User: One lysine on this target, a lipocalin-like protein from Bacteroidota, touches three aspartates of a nanobody in the starting model. What surrounds it?

Target: MNRIYLISLIILLNISCNGFGPVDMSIETENFKISQDELLGKWKMDSFSYKYLSSFKNDSIIIEFKNDSTFILNTSSKLFDNKIDNTTVKGTWKIESFKREKSIILNFKDNISKELQIYKNDKDFQLWHFLSDPDSGERIRFLR

Starting nanobody: EVQLVESGGGLVQAGGSLRLSCVASGITIDDDAVAWYRQPPGNERDWVATILHDNTQYADSVKGRFTVSRDNAKNTLYLQMNSLEPEDTATYYCWDDDREIWGQGTLVTVSS

Structure prediction before any mutation:
Amino acid sequence: MNRIYLISLIILLNISCNGFGPVDMSIETENFKISQDELLGKWKMDSFSYKYLSSFKNDSIIIEFKNDSTFILNTSSKLFDNKIDNTTVKGTWKIESFKREKSIILNFKDNISKELQIYKNDKDFQLWHFLSDPDSGERIRFLR
Amino acid sequence: EVQLVESGGGLVQAGGSLRLSCVASGITIDDDAVAWYRQPPGNERDWVATILHDNTQYADSVKGRFTVSRDNAKNTLYLQMNSLEPEDTATYYCWDDDREIWGQGTLVTVSS
């Protein structure tokens, strides 16, 4: 068997990213405009996200953004630490830009803050939170 | 009994200032998201400002002129209104988002 093929296969396997980054031909991380009005309403956590959570809930996990800068989430802020529970919590939200990336800052009770990164795919937005290093690909995602 | 009671409304000339207060009783609002709304005569209630801890947000129409704040020791929410315009004429209500309760409102009239 050719040693070149074996070495090339090993190199390809070793350089593979262990995670999923936001860079995709169909996903924009910058150079888009967004207003608060475009985020209003209910967003559902997708089935992909359950791969990285330590618990499960039969009902969908939903975050609702309201036009008075408040939100409702049908689990606690521990979701952002990979845990689902049977609580419903409220808080405030705002869009912040850092360099050219855009995020939703979620402010909970007890001075807890969490972040959802905003990505655009053509006409749609997706909201992600990485549960560890982005290279790991471990993340939750809210879609609509 | 749980209540939110607004005060500080009145008649003011354009360009003037007012400070509204909302005193909570029967509940503690220091860890709640609380907000100001206003209802102009003959119109629907519009959001003005929201505060949770030190995080504040404002409607575009009042940004830079109005400041929401609170004094947790007095269990009171404030709205400082500067550079008032006739379009700011409304009944102002406070709202506790966590408990879903309204105050009874205080009338602000801005004359030209």

Expert: That is target Lys109, on a patch of strands and loops that also carries Lys90 and Asp68. Numbering runs sequentially along each chain. All structures and binding outcomes here are computed, and none is measured.

User: What does D97K do in CDR3?

Expert: Binder Asp97 lies near target Asp68, touches Thr70 and hydrogen-bonds to Lys90 through the backbone. The variant ranks far lower, with no reliable pose. The new lysine may crowd or repel target Lys90.

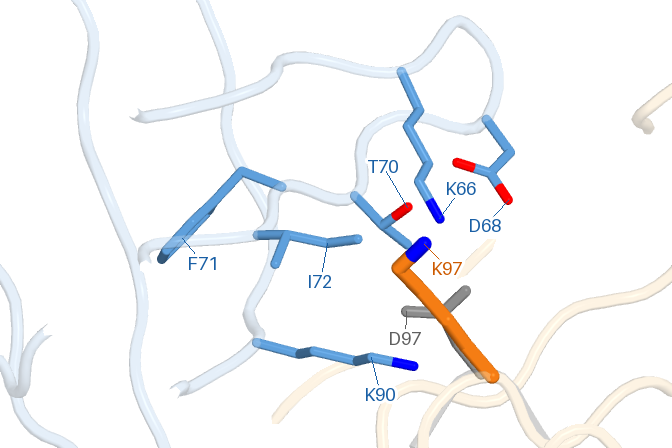
D97K overlaid on the parent's pose near target Asp68, Thr70 and Lys90, with the old side chain gray, the new one orange and target residues blue. In every panel, a dashed line is a polar contact in that particular model; a bond that most other predictions lack is treated as absent in the text.

User: And D32R+A33V in CDR1?

Expert: Binder Asp32 forms a salt bridge with target Lys109, while Ala33 grazes Thr70 and Thr92. Computed binding goes up, making this the parent. Arg32 finds no stable partner, but Val33 rests on target Gly91 and Thr92. Binder Asp31 loses its contacts, and Asp97 gains a salt bridge to target Lys90. Better packing may help, though neither mutation is isolated.

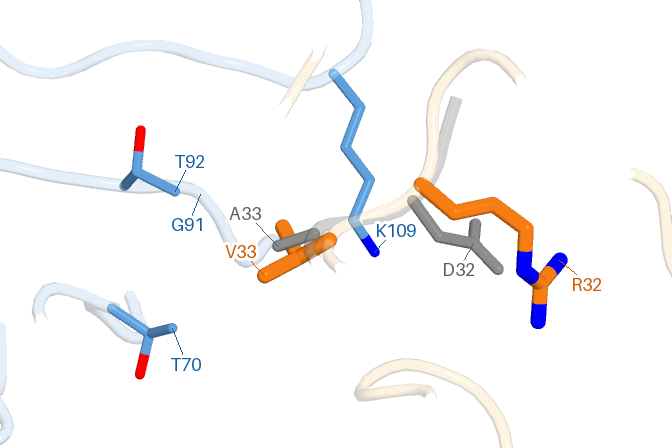
D32R+A33V beside target Gly91, Thr92 and Lys109.

User: What about D98E?

Expert: Binder Asp98 pairs with target Lys109. The predicted effect is negative. Glutamate keeps the salt bridge, so the contacts don't explain the drop.

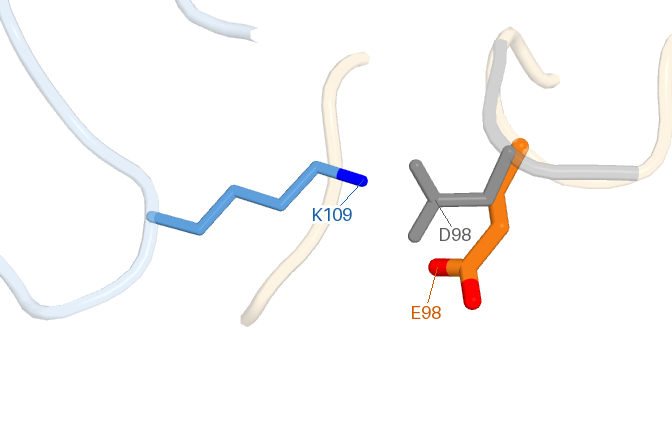
D98E with target Lys109.

User: How does V33M+E100Y fare?

Expert: Binder Val33 sits on target Gly91 and Thr92, and Glu100 pairs with Lys90. The variant is inferior by the score. Met33 spreads across target Thr70, Lys90, Gly91 and Lys109, while Tyr100 offers Lys90 only a hydrogen bond. Binder Leu52 leaves target Asn107. Extra bulk or the lost charge pair could be responsible.

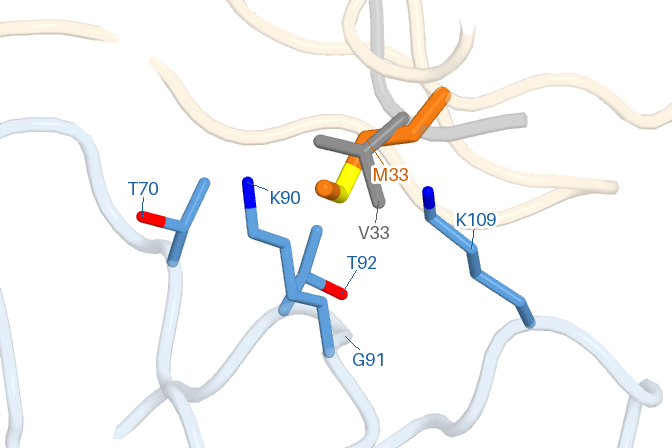
V33M among target Thr70, Lys90, Gly91 and Lys109.

User: And N55T+D98E?

Expert: Binder Asn55, in CDR2, leans on target Asn107, and Asp98 pairs with Lys109. Computed binding falls sharply, and no dependable pose emerges. D98E alone costs less, suggesting that the branched threonine adds harm.

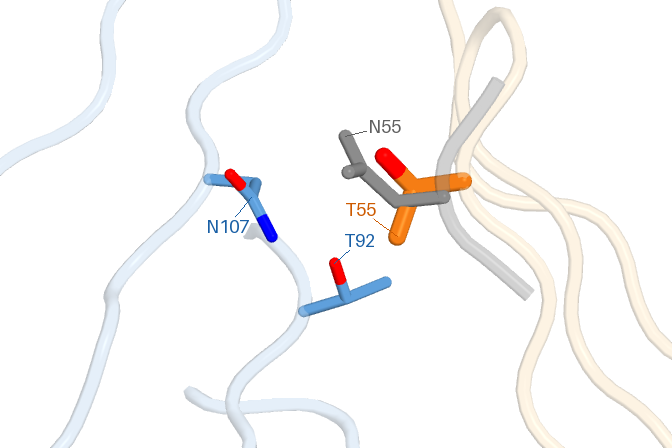
N55T near target Thr92 and Asn107.

User: What happens with D97A?

Expert: Binder Asp97 now meets target Lys90 through packing, a salt bridge and a backbone hydrogen bond. The variant ranks higher and becomes the parent. Ala97 keeps only the backbone bond. Binder Asp31 regains target Lys109 and Asp110, while Leu52 and His53 release Lys109. Since lysine fares badly here, a small, neutral side chain may best suit a spot between target Asp68 and Lys90.

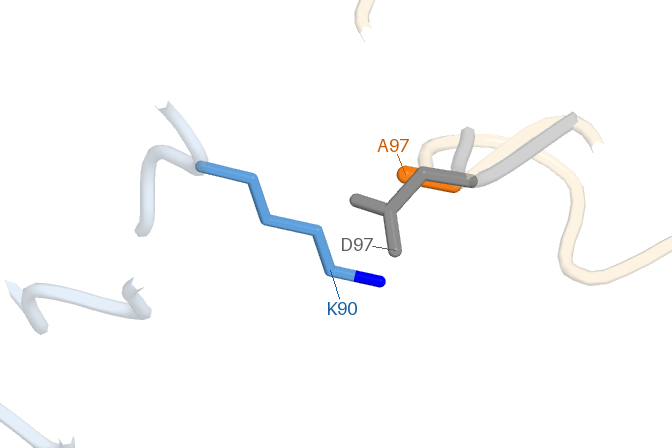
D97A beside target Lys90.

User: What about L52E+E100G?

Expert: Binder Leu52 lies against target Thr92, Asn107 and Phe108, and Glu100 pairs with Lys90. The predicted effect is strongly negative, with no trustworthy pose. Burying a charge, losing a salt bridge or loosening CDR3 could each contribute.

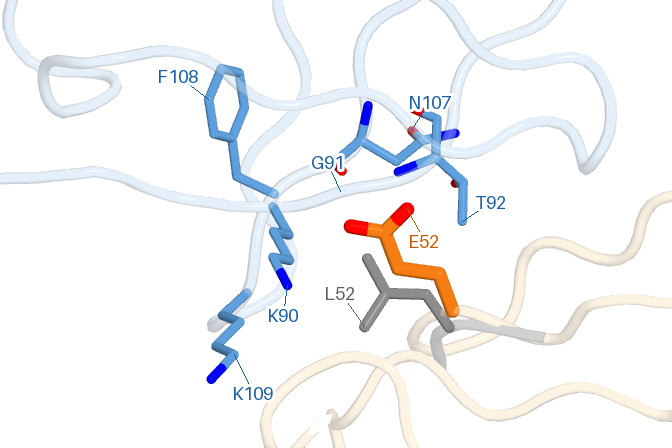
L52E overlaid on the parent's pose near target Thr92, Asn107 and Phe108.

User: And Q57I+W95Q?

Expert: Binder Gln57 touches target Ser69 and Lys94, while Trp95 brushes Asp68. This ranks much lower. The nanobody docks differently, with Ile57 on target Phe56, Asp59 and Thr75, and Gln95 without a lasting contact. Either mutation might unsettle the original arrangement.

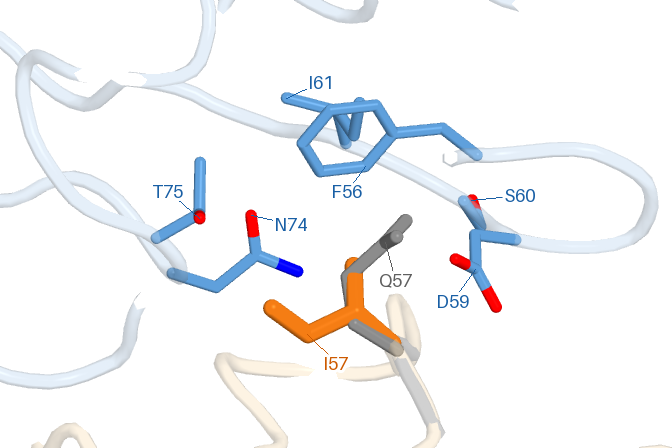
Q57I near target Phe56, Asp59 and Thr75, with the parent overlaid on the new pose.

User: How does D31Y+D98T do?

Expert: Binder Asp31 touches target Lys109 and hydrogen-bonds to the backbone of Asp110, despite their like charges. Asp98 also engages Lys109. Computed binding drops steeply, and the placement is uncertain. Removing both acids probably leaves that lysine poorly matched, although tyrosine's bulk could matter too.

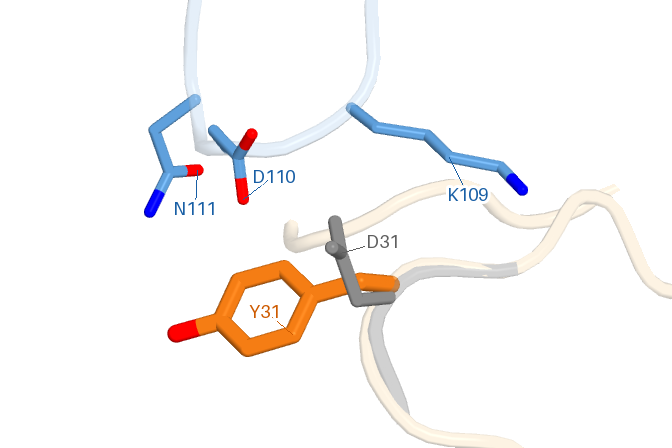
D31Y overlaid on the parent's pose beside target Lys109, Asp110 and Asn111.

User: What about V33T+H53Q?

Expert: Binder Val33 covers target Gly91 and Thr92, while His53 touches Asn111 and bonds to Asp110's backbone. The variant is far inferior by the score. Both new side chains merely skim the target, and binder Asp31 loses its hold on target Lys109 and Asp110. Threonine resembles valine in shape, so its polarity is one suspect.

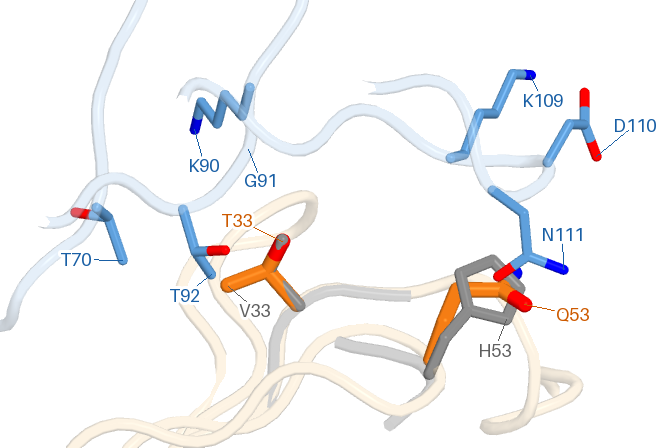
V33T+H53Q near target Gly91, Thr92, Asp110 and Asn111.

User: And V33N?

Expert: It replaces the same valine over target Gly91 and Thr92. The predicted effect is heavily negative. The pose shifts, Asn33 hydrogen-bonds to target Asp68 and Thr70, and binder Tyr37 loses its bond to Asp68. The new polar bonds apparently cannot replace valine's compact, nonpolar fit.

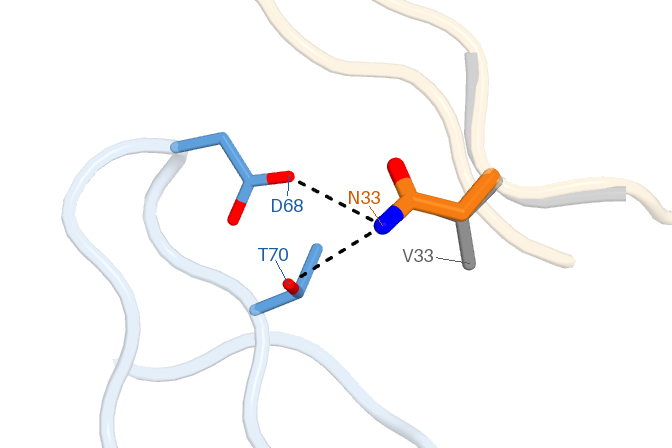
V33N with target Asp68 and Thr70, with the parent overlaid on the new pose.

User: What does H53Q do alone?

Expert: Binder His53 contacts target Asn111 and the Asp110 backbone. Computed binding is essentially unchanged, and the parent stays. Gln53 still touches Asn111 without the hydrogen bond, so that bond seems dispensable. This points to V33T as the main liability in the earlier pair.

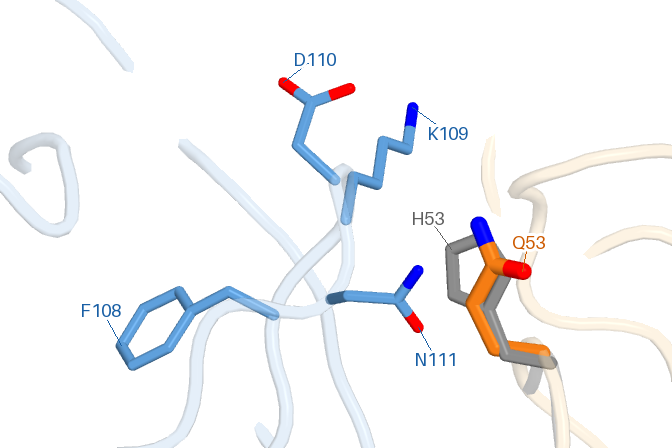
H53Q beside target Asp110 and Asn111.

User: And L52V?

Expert: Binder Leu52 spans target Thr92, Asn107 and Phe108. The variant ranks far lower and has no convincing pose. Valine is also nonpolar, so leucine's reach and shape probably matter.

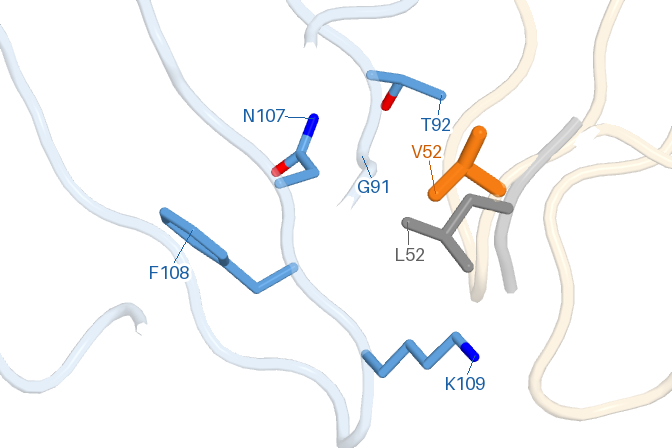
L52V overlaid on the parent's pose near target Thr92, Asn107 and Phe108.

User: How about D31F+E100Q?

Expert: Binder Asp31 meets target Lys109 and Asp110, and Glu100 pairs with Lys90. Computed binding goes down a long way, with no settled pose. Two acids facing lysines disappear, which may explain it, but their roles cannot be separated from phenylalanine's bulk.

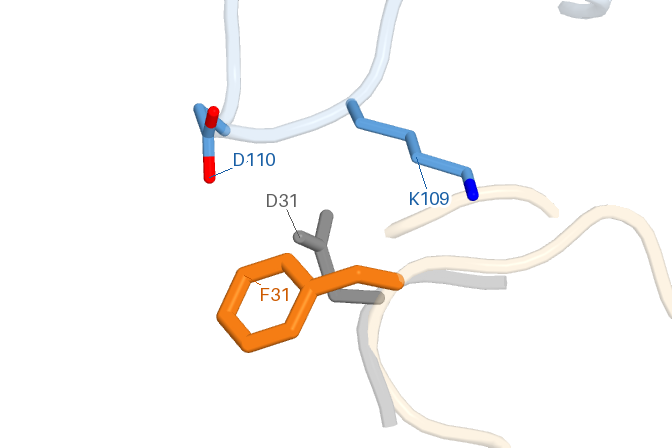
D31F overlaid on the parent's pose beside target Lys109 and Asp110.

User: What does Q57H do?

Expert: Binder Gln57 rests on target Ser69 and Lys94. The variant is superior by the score and becomes the parent. His57 keeps both contacts and adds packing and a hydrogen bond with target Thr92. That likely outweighs binder Trp47 losing a bond to target Asp68's backbone and binder Arg32 approaching target Lys109.

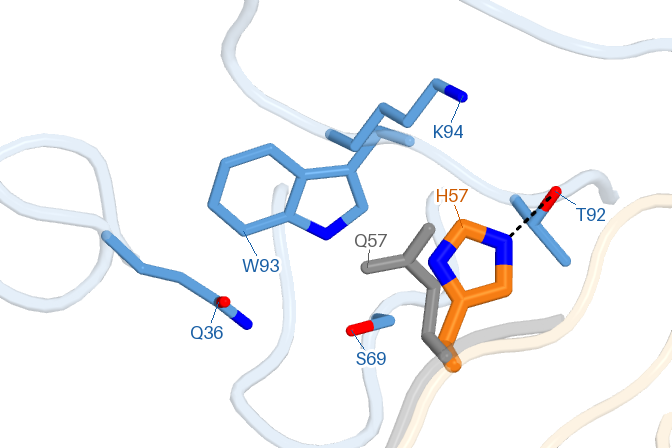
Q57H among target Ser69, Thr92 and Lys94.

User: And W95R?

Expert: Binder Trp95 only grazes target Asp68 and Thr70. The predicted effect is large and negative. Arg95 forms a salt bridge with Asp68, but binder Val33 loses target Thr92 and binder His53 loses a bond to target Asn111's backbone. Tryptophan may support the nanobody's own shape, which would also fit the Q57I+W95Q result.

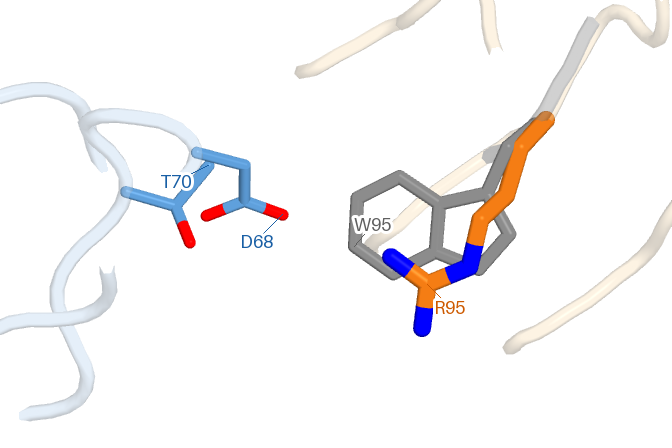
W95R with target Asp68 and Thr70.

User: Which design comes out on top?

Expert: The one carrying D32R+A33V+Q57H+D97A. It ranks far higher than the start, and its interface is confidently predicted.

Its sequence: EVQLVESGGGLVQAGGSLRLSCVASGITIDDRVVAWYRQPPGNERDWVATILHDNTHYADSVKGRFTVSRDNAKNTLYLQMNSLEPEDTATYYCWDADREIWGQGTLVTVSS

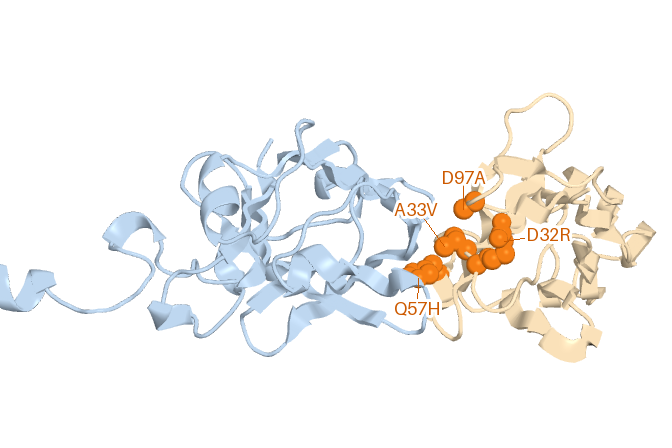
The whole final complex, with the target pale blue, the binder pale orange and the side chains that differ from the start as orange spheres.

User: So what does this target want from a binder?

Expert: The predictions favor close-fitting nonpolar side chains over the target strands: binder Val33 on Gly91 and Thr92, and binder Leu52 on Thr92, Asn107 and Phe108. His57 adds a hydrogen bond to target Thr92, while Tyr37, Trp47 and Thr50 hold target Asp68.

They also favor binder Asp31 and Asp98 by target Lys109, and binder Glu100 by target Lys90, though the evidence for Asp31 and Glu100 comes only from paired mutations. Binder position 97 does best small and neutral, Trp95 and Asn55 seem worth keeping, and position 53 tolerates glutamine.

The changes to avoid are polar residues at 33, a shorter side chain at 52, glutamate at 98, lysine at 97 and arginine at 95. An added salt bridge does not ensure better predicted binding, especially when the surrounding packing suffers.